# A nanobody against a Plasmodium malariae autophagy-related protein

How can one binder satisfy oily, charged and polar groups at once? This site on an autophagy-related protein from Plasmodium malariae places leucine, isoleucine and phenylalanine alongside glutamate and several amides. Covering the oily groups sheds water favorably, but burying the others is costly unless they find partners.

Target sequence: MPSLKEEVPFENRVAETHKIRAKYPNRIPVVCEKASRSNLPEIEKKKFLVPMNMLVGEFKFILHQHINQSAYGSNMKMFREKTIYLFVNNIIPKTGLLMQELYEMYKDEDGYLYLEYSCESCFG

Starting nanobody: DVQLQESGGGLVQAGGSLRLSCAASGSISSIEAMGWWRQAPGKEREFVARIDSDGSTFLADSVKGRFTISIDSAENTLALQMNRLKPEDTAVYYCFAVEEDLYWGQGTQVTVSS

Co-folded model of the target and the binder:
């Protein structure tokens, strides 16, 4: 499945995040995509507007719920109970970081924060 | 590893108050935040309140002005004071703690009758 960067031109992504940040200054625009090596289900909702004072661990819990919802009608029933790992630039961020801190450290030039998710068995 | 035990749930009339407690044990010196989420029947678990290690507090808009979160560091006990309760506050309330991982309690039922 093509990534957001493959489907949407850079100038359009910049325009999107600029408008989002202007309208919701206390929110972080986040894109979550499945790691390419992973057999996890792809979530339909890739874009999240995340409160800046949310912890990484709290966001990971929300993402886990969305992934479990996507797996509900699939053959991926074992996944519902599996640990999910969240990556930014191939690094697993600390659970206790604020999403604002993660955004400032790793936001893309287009203004989105790009995260990948994987599971223990997919990870290696 | 952190173990969490909730208490203080129950049945209360609308407009009433309850105080939830969450006792933390185990590797508690490295806890960076504690708080509460809740889950009403047929709904996803939702954020209620959090207190960070620096004392900063965060509450969901739906409970601001009605709920207060605090921690007793001498007893390693998290508290949620819930005032002016509404039927919409009926849920299982889960304590959570942020350390190396995110840890959850078993939940305590709060039921608010009209």
């Amino acid at each position: 499945m093509p990534s957001l960067k493959e489907e949407v031109p850079f100038e359009n992504r910049v325009a999107e995040t600029h408008k989002i940040r202007a309208k919701y200054p206390n929110r972080i625009p986040v894109v979550c995509e499945k790691a390419s090596r992973s057999n996890l289900p792809e979530i339909e909702k890739k874009k999240f507007l995340v409160p800046m004072n949310m912890l990484v661990g709290e966001f990971k819990f929300i993402l886990h719920q969305h992934i479990n919802q996507s797996a509900y009608g699939s053959n991926m029933k074992m996944f519902r109970e599996k640990t999910i790992y969240l990556f930014v630039n191939n690094i697993i961020p600390k659970t206790g970081l604020l999403m604002q801190e993660l955004y400032e450290m790793y936001k893309d030039e287009d203004g989105y924060l790009y995260l990948e998710y994987s599971c223990e068995s997919c990870f290696g | 590893d952190v173990q969490l035990q909730e208490s203080g749930g129950g049945l209360v009339q609308a407009g009433g108050s309850l105080r939830l407690s969450c006792a933390a044990s185990g590797s508690i010196s490295s806890i960076e935040a504690m708080g509460w989420w809740r889950q009403a029947p047929g709904k996803e678990r939702e954020f209620v309140a959090r207190i960070d290690s620096d004392g900063s507090t965060f509450l969901a808009d739906s409970v601001k002005g009605r709920f207060t979160i605090s921690i007793d560091s001498a007893e390693n006990t998290l508290a949620l004071q819930m005032n002016r309760l509404k039927p919409e506050d009926t849920a299982v309330y889960y304590c959570f703690a942020v350390e190396e991982d995110l840890y959850w309690g078993q939940g305590t039922q709060v039921t608010v009758s009209s």

All structures and outcomes here are computational predictions, not measurements. Numbering is sequential along each chain, and residues belong to the nanobody unless marked as the target's. Each round is compared with the baseline, the best design so far.

## Round 1: Phe58Tyr + Phe96Asp + Glu99Pro + Asp101Ser

What follows from changing CDR2 and CDR3 together?

Prediction: The modelled interface deteriorates sharply, with no reliable pose. In the baseline, Phe58 rests against target Asn53 and Phe96 against target Glu58. Aspartate may repel that glutamate, though any of the four mutations could contribute.

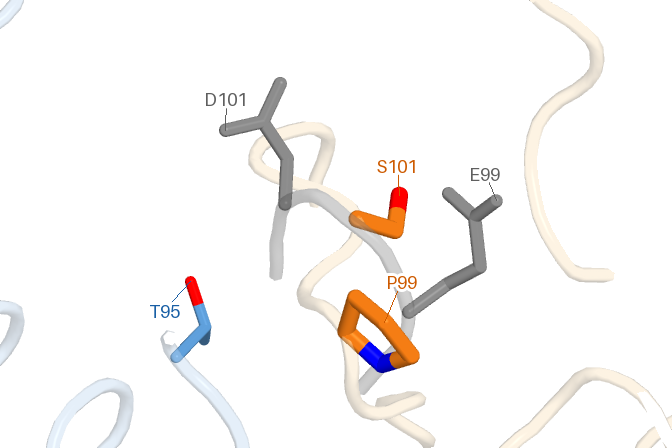
Glu99Pro and Asp101Ser near target Thr95, overlaid on the baseline pose, with old side chains gray, new ones orange and target residues blue. Only one of the repeated predictions is pictured each time, with dashes for its possible hydrogen bonds; the text counts only contacts that most of the models share.

## Round 2: Glu100Tyr + Leu102Met

How do these two CDR3 replacements fare?

Prediction: Binding is far less likely, by the model, and no clear pose emerges. Glu100 hydrogen-bonds through its backbone to target Thr95, while Leu102 grazes target Gly57, Phe61 and Thr95. These contacts do not explain so large a loss.

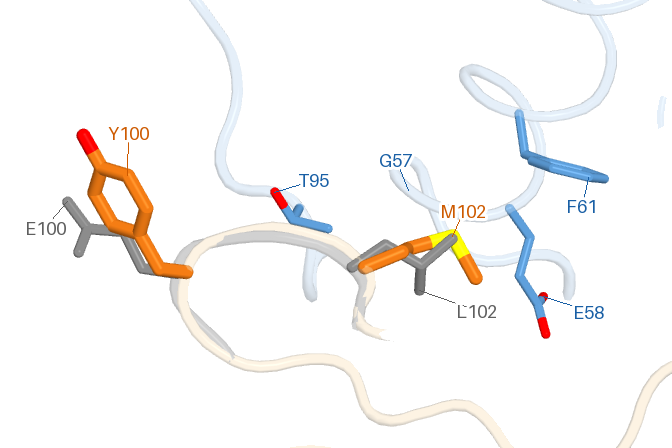
Glu100Tyr and Leu102Met overlaid on the baseline pose, near target Gly57, Glu58, Phe61 and Thr95.

## Round 3: Arg50Tyr + Leu102Ser

What do hydroxyl-bearing residues do in CDR2 and CDR3?

Prediction: The modelled interface deteriorates greatly, leaving placement uncertain. Arg50 forms a salt bridge with target Glu58, hydrogen-bonds to the target's Asn53 backbone and lies against its Leu55. Tyrosine cannot supply that charge, and serine removes oily surface at 102.

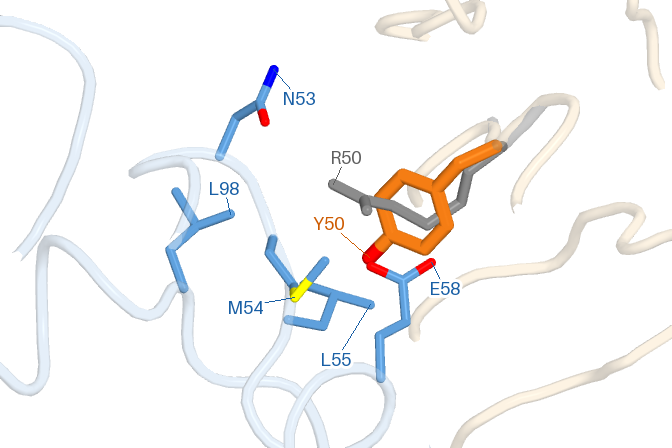
Arg50Tyr overlaid on the baseline pose, near target Asn53, Leu55 and Glu58.

## Round 4: Ile31Phe + Val98Ala

What if CDR1 gains bulk while CDR3 loses some?

Prediction: The variant is less likely to bind, by the model, and lacks a dependable pose. Ile31 has no lasting target contact, but Val98 sits against target Leu55 and Thr95. Alanine may be too short to fill that space.

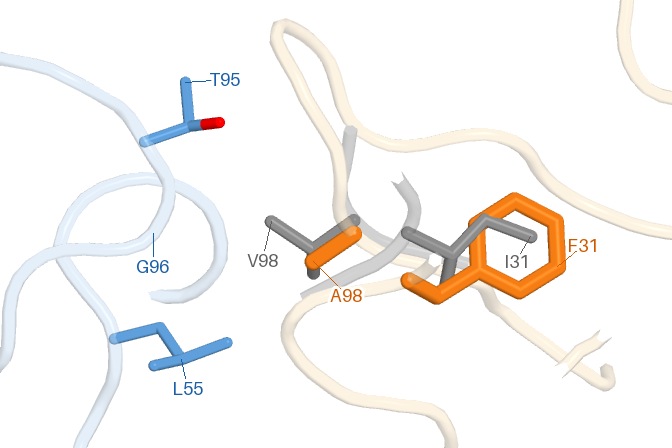
Val98Ala and Ile31Phe, with target Leu55, Thr95 and Gly96.

## Round 5: Arg50Gln + Val98Ile

How does an amide in CDR2 combine with a longer CDR3 branch?

Prediction: The modelled interface deteriorates severely, and the pose is unresolved. Glutamine can hydrogen-bond but cannot form the salt bridge to target Glu58. Isoleucine may also crowd target Leu55.

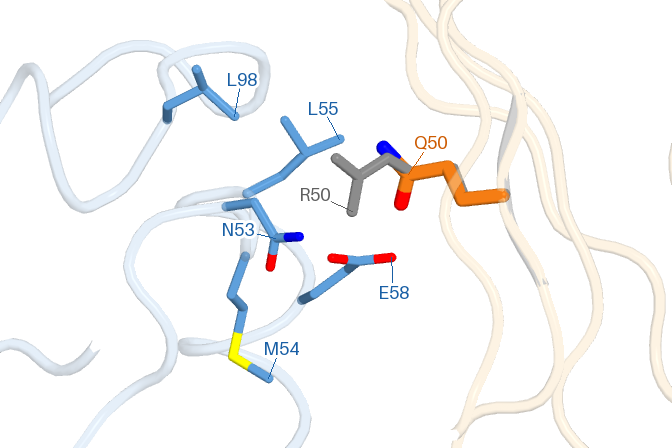
Arg50Gln overlaid on the baseline pose, near target Asn53, Leu55 and Glu58.

## Round 6: Glu32Asp + Phe96Tyr

What comes of shortening a CDR1 acid and adding a CDR3 hydroxyl?

Prediction: The modelled interface improves, and this becomes the baseline. Tyr96 keeps the packing against target Glu58 and adds a hydrogen bond to it. Asp32 settles against target Gly96, which Glu32 only brushed. Either change could help.

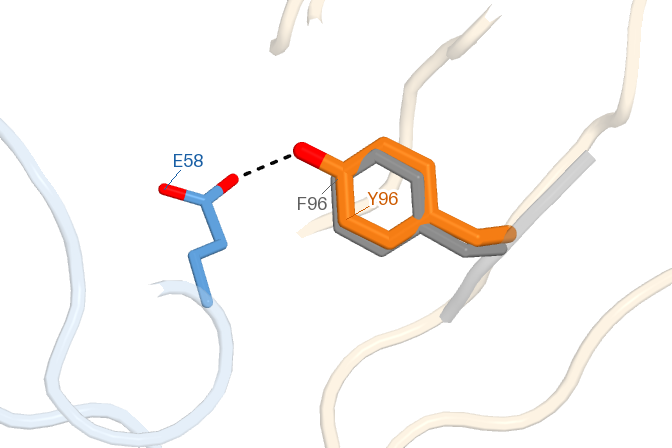
Phe96Tyr beside target Glu58.

## Round 7: Asp54Ser + Glu100Ser

What happens when serines replace acids in CDR2 and CDR3?

Prediction: Binding is more likely, by the model, so both mutations carry forward. Position 54 has no stable target contact before or after, and Ser100 retains the backbone hydrogen bond to target Thr95. The contacts leave the gain unexplained.

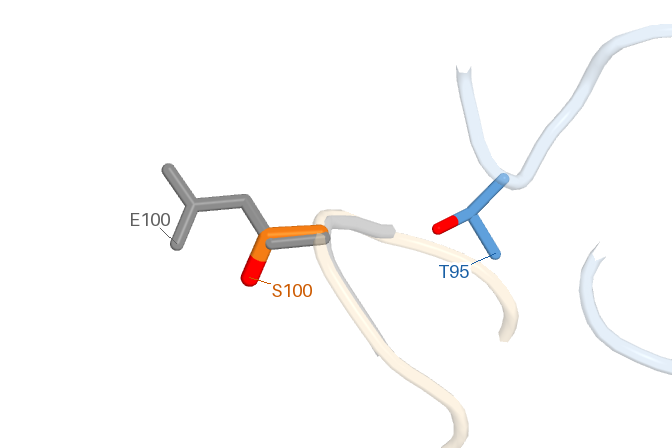
Glu100Ser beside target Thr95.

## Round 8: Asp32Gly + Tyr96Asp + Asp101Leu + Leu102Met

How does this rearrangement of CDR1 and CDR3 charges fare?

Prediction: The modelled interface deteriorates steeply, with no trustworthy pose. In this baseline, Asp101 forms a salt bridge with target Lys60, which leucine cannot do. Asp96 also puts an acid where tyrosine hydrogen-bonded to target Glu58, plausibly causing repulsion.

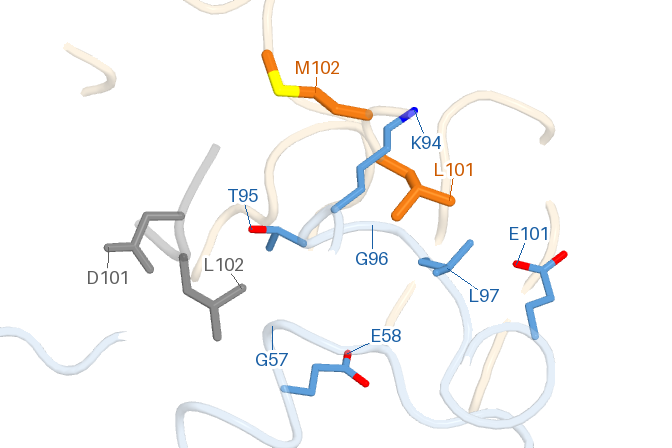
Leu102Met and Asp101Leu overlaid on the baseline pose, near target Gly57, Glu58 and Thr95.

## Round 9: Ser56Asn + Tyr96Asn

What do asparagines do in CDR2 and CDR3?

Prediction: The modelled interface improves, giving a new baseline. Neither asparagine touches the target consistently. Framework Phe47 now meets target Glu58, while Arg50 keeps its salt bridge there but loses the packing, and the Asp101 salt bridge disappears. The gain has no clear explanation, but position 96 evidently needs no ring.

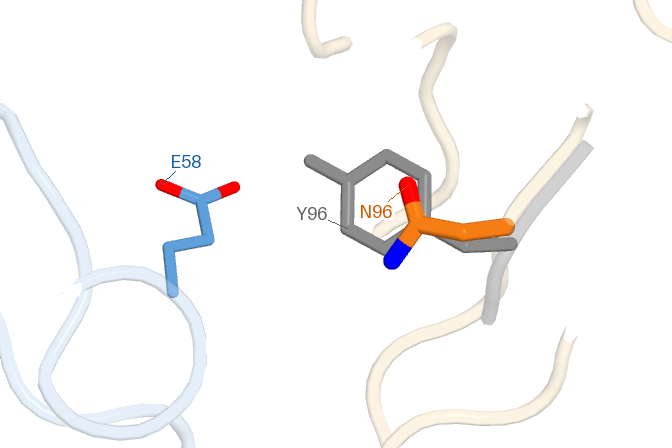
Tyr96Asn with target Glu58.

## Round 10: Arg50Leu + Leu102Arg

What if CDR2 and CDR3 trade these side chains?

Prediction: By the model, binding is much less likely, with no settled pose. Target Glu58 loses its charged partner, and a charge replaces the leucine covering target Gly57 and Phe61. Both sites are probably mismatched.

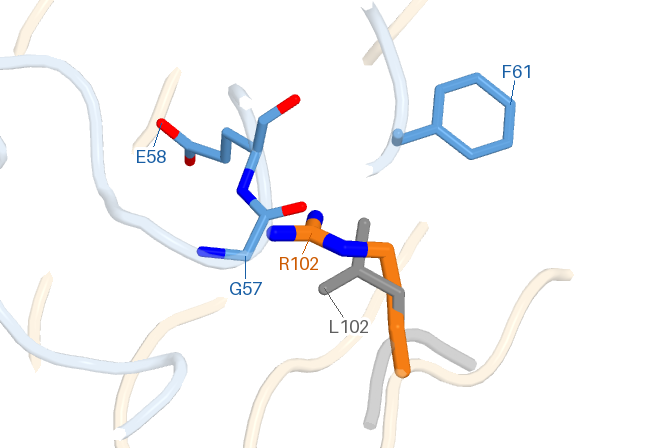
Leu102Arg overlaid on the baseline pose, near target Gly57, Glu58 and Phe61.

## Round 11: Ala33Val + Arg50Pro + Phe58Met + Leu102Val

What follows from nonpolar replacements in all three CDRs?

Prediction: The modelled interface deteriorates heavily, and the nanobody docks differently. Val33, Pro50 and Met58 gather on target Phe61, while Val102 moves to target Pro51, Asn53 and Met54. Losing Arg50's salt bridge may release the original orientation.

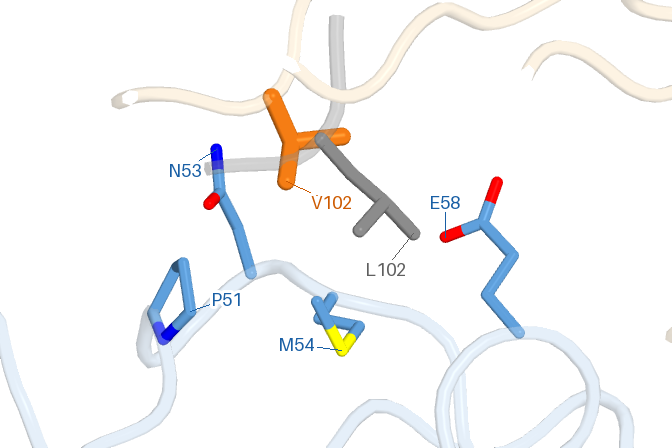
Leu102Val with the old binder overlaid on the new pose, near target Pro51, Asn53, Met54 and Glu58.

## Round 12: Val98Gly + Asp101Ser

How does CDR3 respond to smaller residues?

Prediction: The modelled interface deteriorates drastically, and no pose is convincing. Asp101 only skims target Thr95. Glycine, however, removes the side chain covering target Leu55 and Thr95 and may loosen the loop.

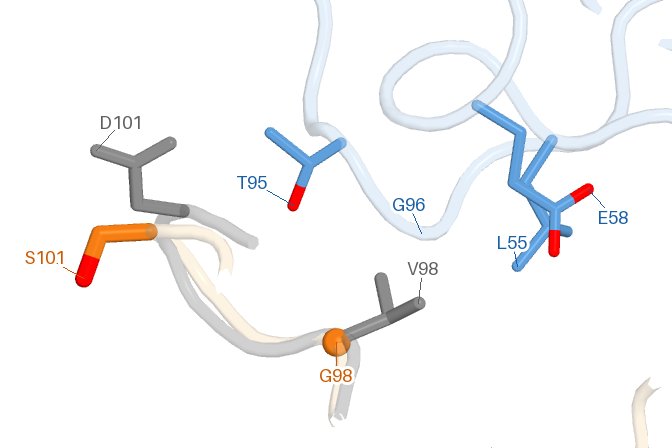
Val98Gly and Asp101Ser overlaid on the baseline pose, near target Leu55 and Thr95.

## Round 13: Asp32Tyr + Arg50Asn

What do a CDR1 ring and a CDR2 amide bring?

Prediction: This variant is far less likely to bind, by the model, and its placement is unclear. Asp32 only brushes target Gly96, so suspicion falls on Asn50, which lacks arginine's reach and charge for target Glu58.

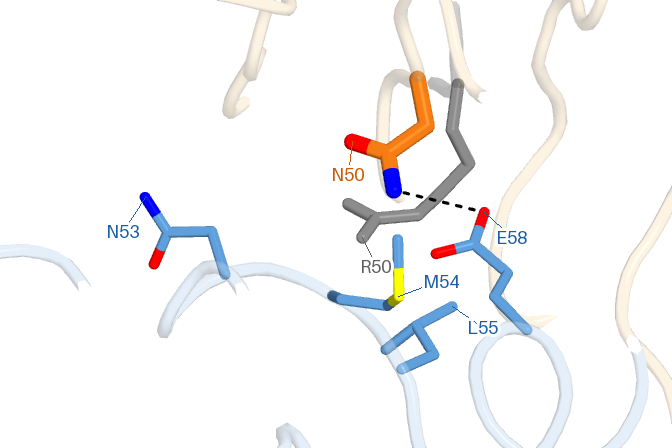
Arg50Asn with target Asn53, Leu55 and Glu58.

## Round 14: Phe58Asn + Glu99Thr

How do small polar residues fare in CDR2 and CDR3?

Prediction: The modelled interface deteriorates. Yet Asn58 stays against target Asn53 and adds a hydrogen bond, Thr99 preserves Glu99's backbone bond to target Thr95, and Arg50 regains packing on target Glu58. The ring's broad surface may be worth more than the added bond.

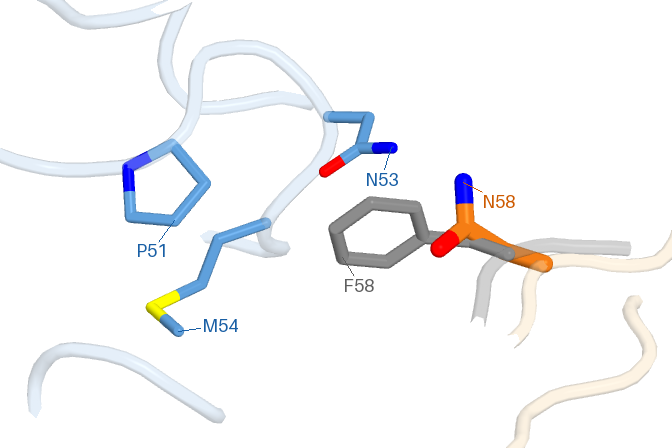
Phe58Asn with target Pro51, Asn53 and Met54.

## Round 15: Phe58Thr + Val98Arg

What results from a smaller CDR2 residue and a basic CDR3 one?

Prediction: Binding becomes much less likely, by the model, without a credible pose. Threonine offers target Asn53 less surface than phenylalanine, and a long, charged arginine probably fits poorly in valine's place against target Leu55.

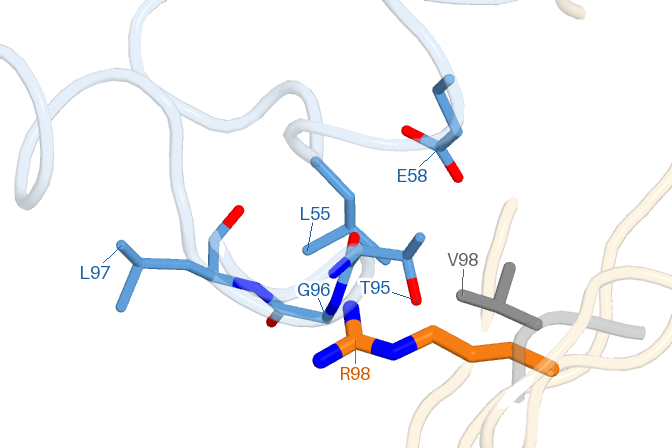
Val98Arg overlaid on the baseline pose, near target Leu55, Glu58 and Thr95.

## Round 16: Arg50Lys + Phe58Ala

What happens with lysine and alanine in CDR2?

Prediction: The modelled interface deteriorates greatly, and the pose is uncertain. Lysine keeps the charge but lacks the branched guanidinium that may let arginine engage the target's Glu58 and Asn53 together. Alanine removes the nearby ring, so charge alone is not tested.

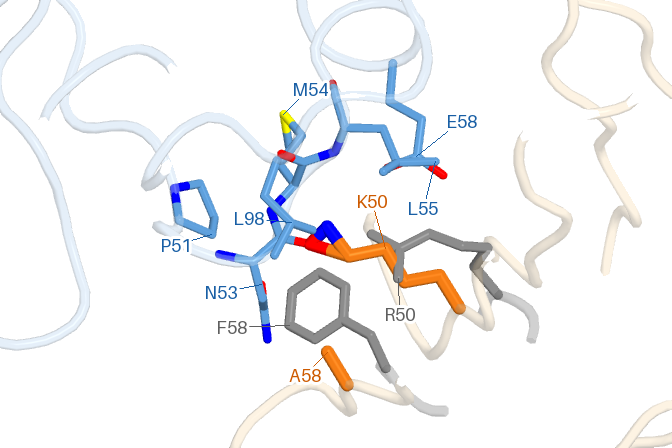
Arg50Lys and Phe58Ala with target Pro51, Asn53, Leu55 and Glu58.

## Round 17: Asp32Glu + Glu99Arg + Ser100Glu + Asp101Glu

How do these charged CDR1 and CDR3 residues fare?

Prediction: The modelled interface improves, and all four mutations are kept. The backbone hydrogen bond to target Thr95 shifts from position 99 to Glu100, and Arg50 again packs against target Glu58. Glu32, Arg99 and Glu101 only graze the target, so the benefit may be indirect.

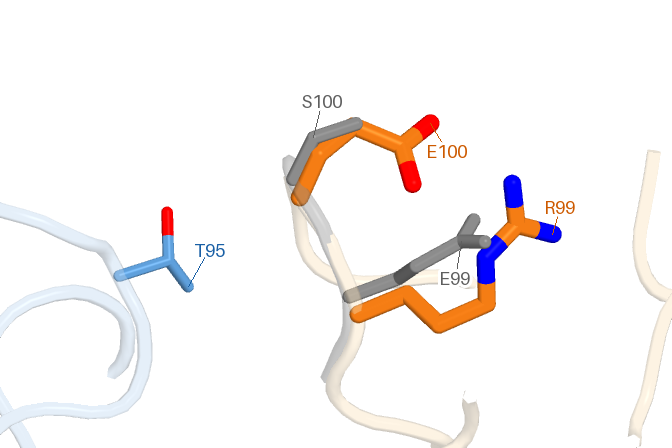
Ser100Glu and Glu99Arg beside target Thr95.

## What this target wants from a binder

The round 17 design is the best overall, with a confidently modelled interface, and is far more likely to bind than the start, by the model. It carries Asp54Ser + Ser56Asn + Phe96Asn + Glu99Arg + Asp101Glu, while positions 32 and 100 are glutamate again.

Final nanobody: DVQLQESGGGLVQAGGSLRLSCAASGSISSIEAMGWWRQAPGKEREFVARIDSSGNTFLADSVKGRFTISIDSAENTLALQMNRLKPEDTAVYYCNAVREELYWGQGTQVTVSS

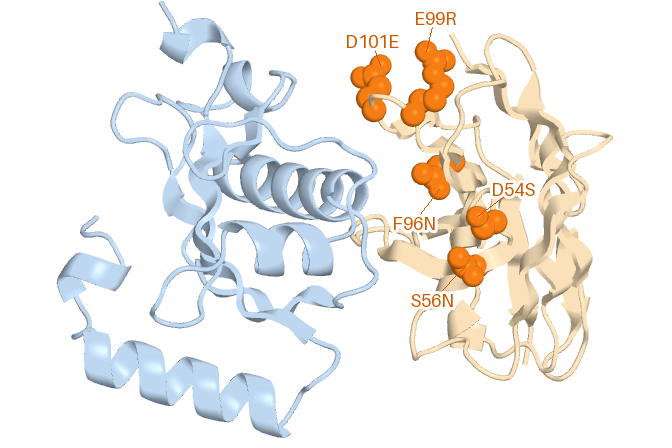
The final complex, with the target pale blue, the nanobody pale orange and side chains that differ from the start as orange spheres.

Every round combines mutations, so preferences at single positions are inferences. The predictions favor arginine at 50 for the target's Glu58 and Asn53 backbone, phenylalanine at 58 against target Pro51 and Asn53, compact valine at 98 on target Leu55, and leucine at 102 over target Gly57 and Phe61.

The framework, never mutated, supplies much of the rest. Trp37, Arg45 and Trp104 surround target Phe61, Phe47 meets target Glu58, Glu44 lies against target Gln65 and Gln69, and Asp61 forms a salt bridge with target Arg27.

The predictions also favor a CDR3 backbone hydrogen bond to target Thr95, with either glutamate or serine tolerated at 100, and a neutral residue at 96. They weigh against an acid at 96 and against replacing Arg50, Phe58, Val98 or Leu102, even with close chemical relatives.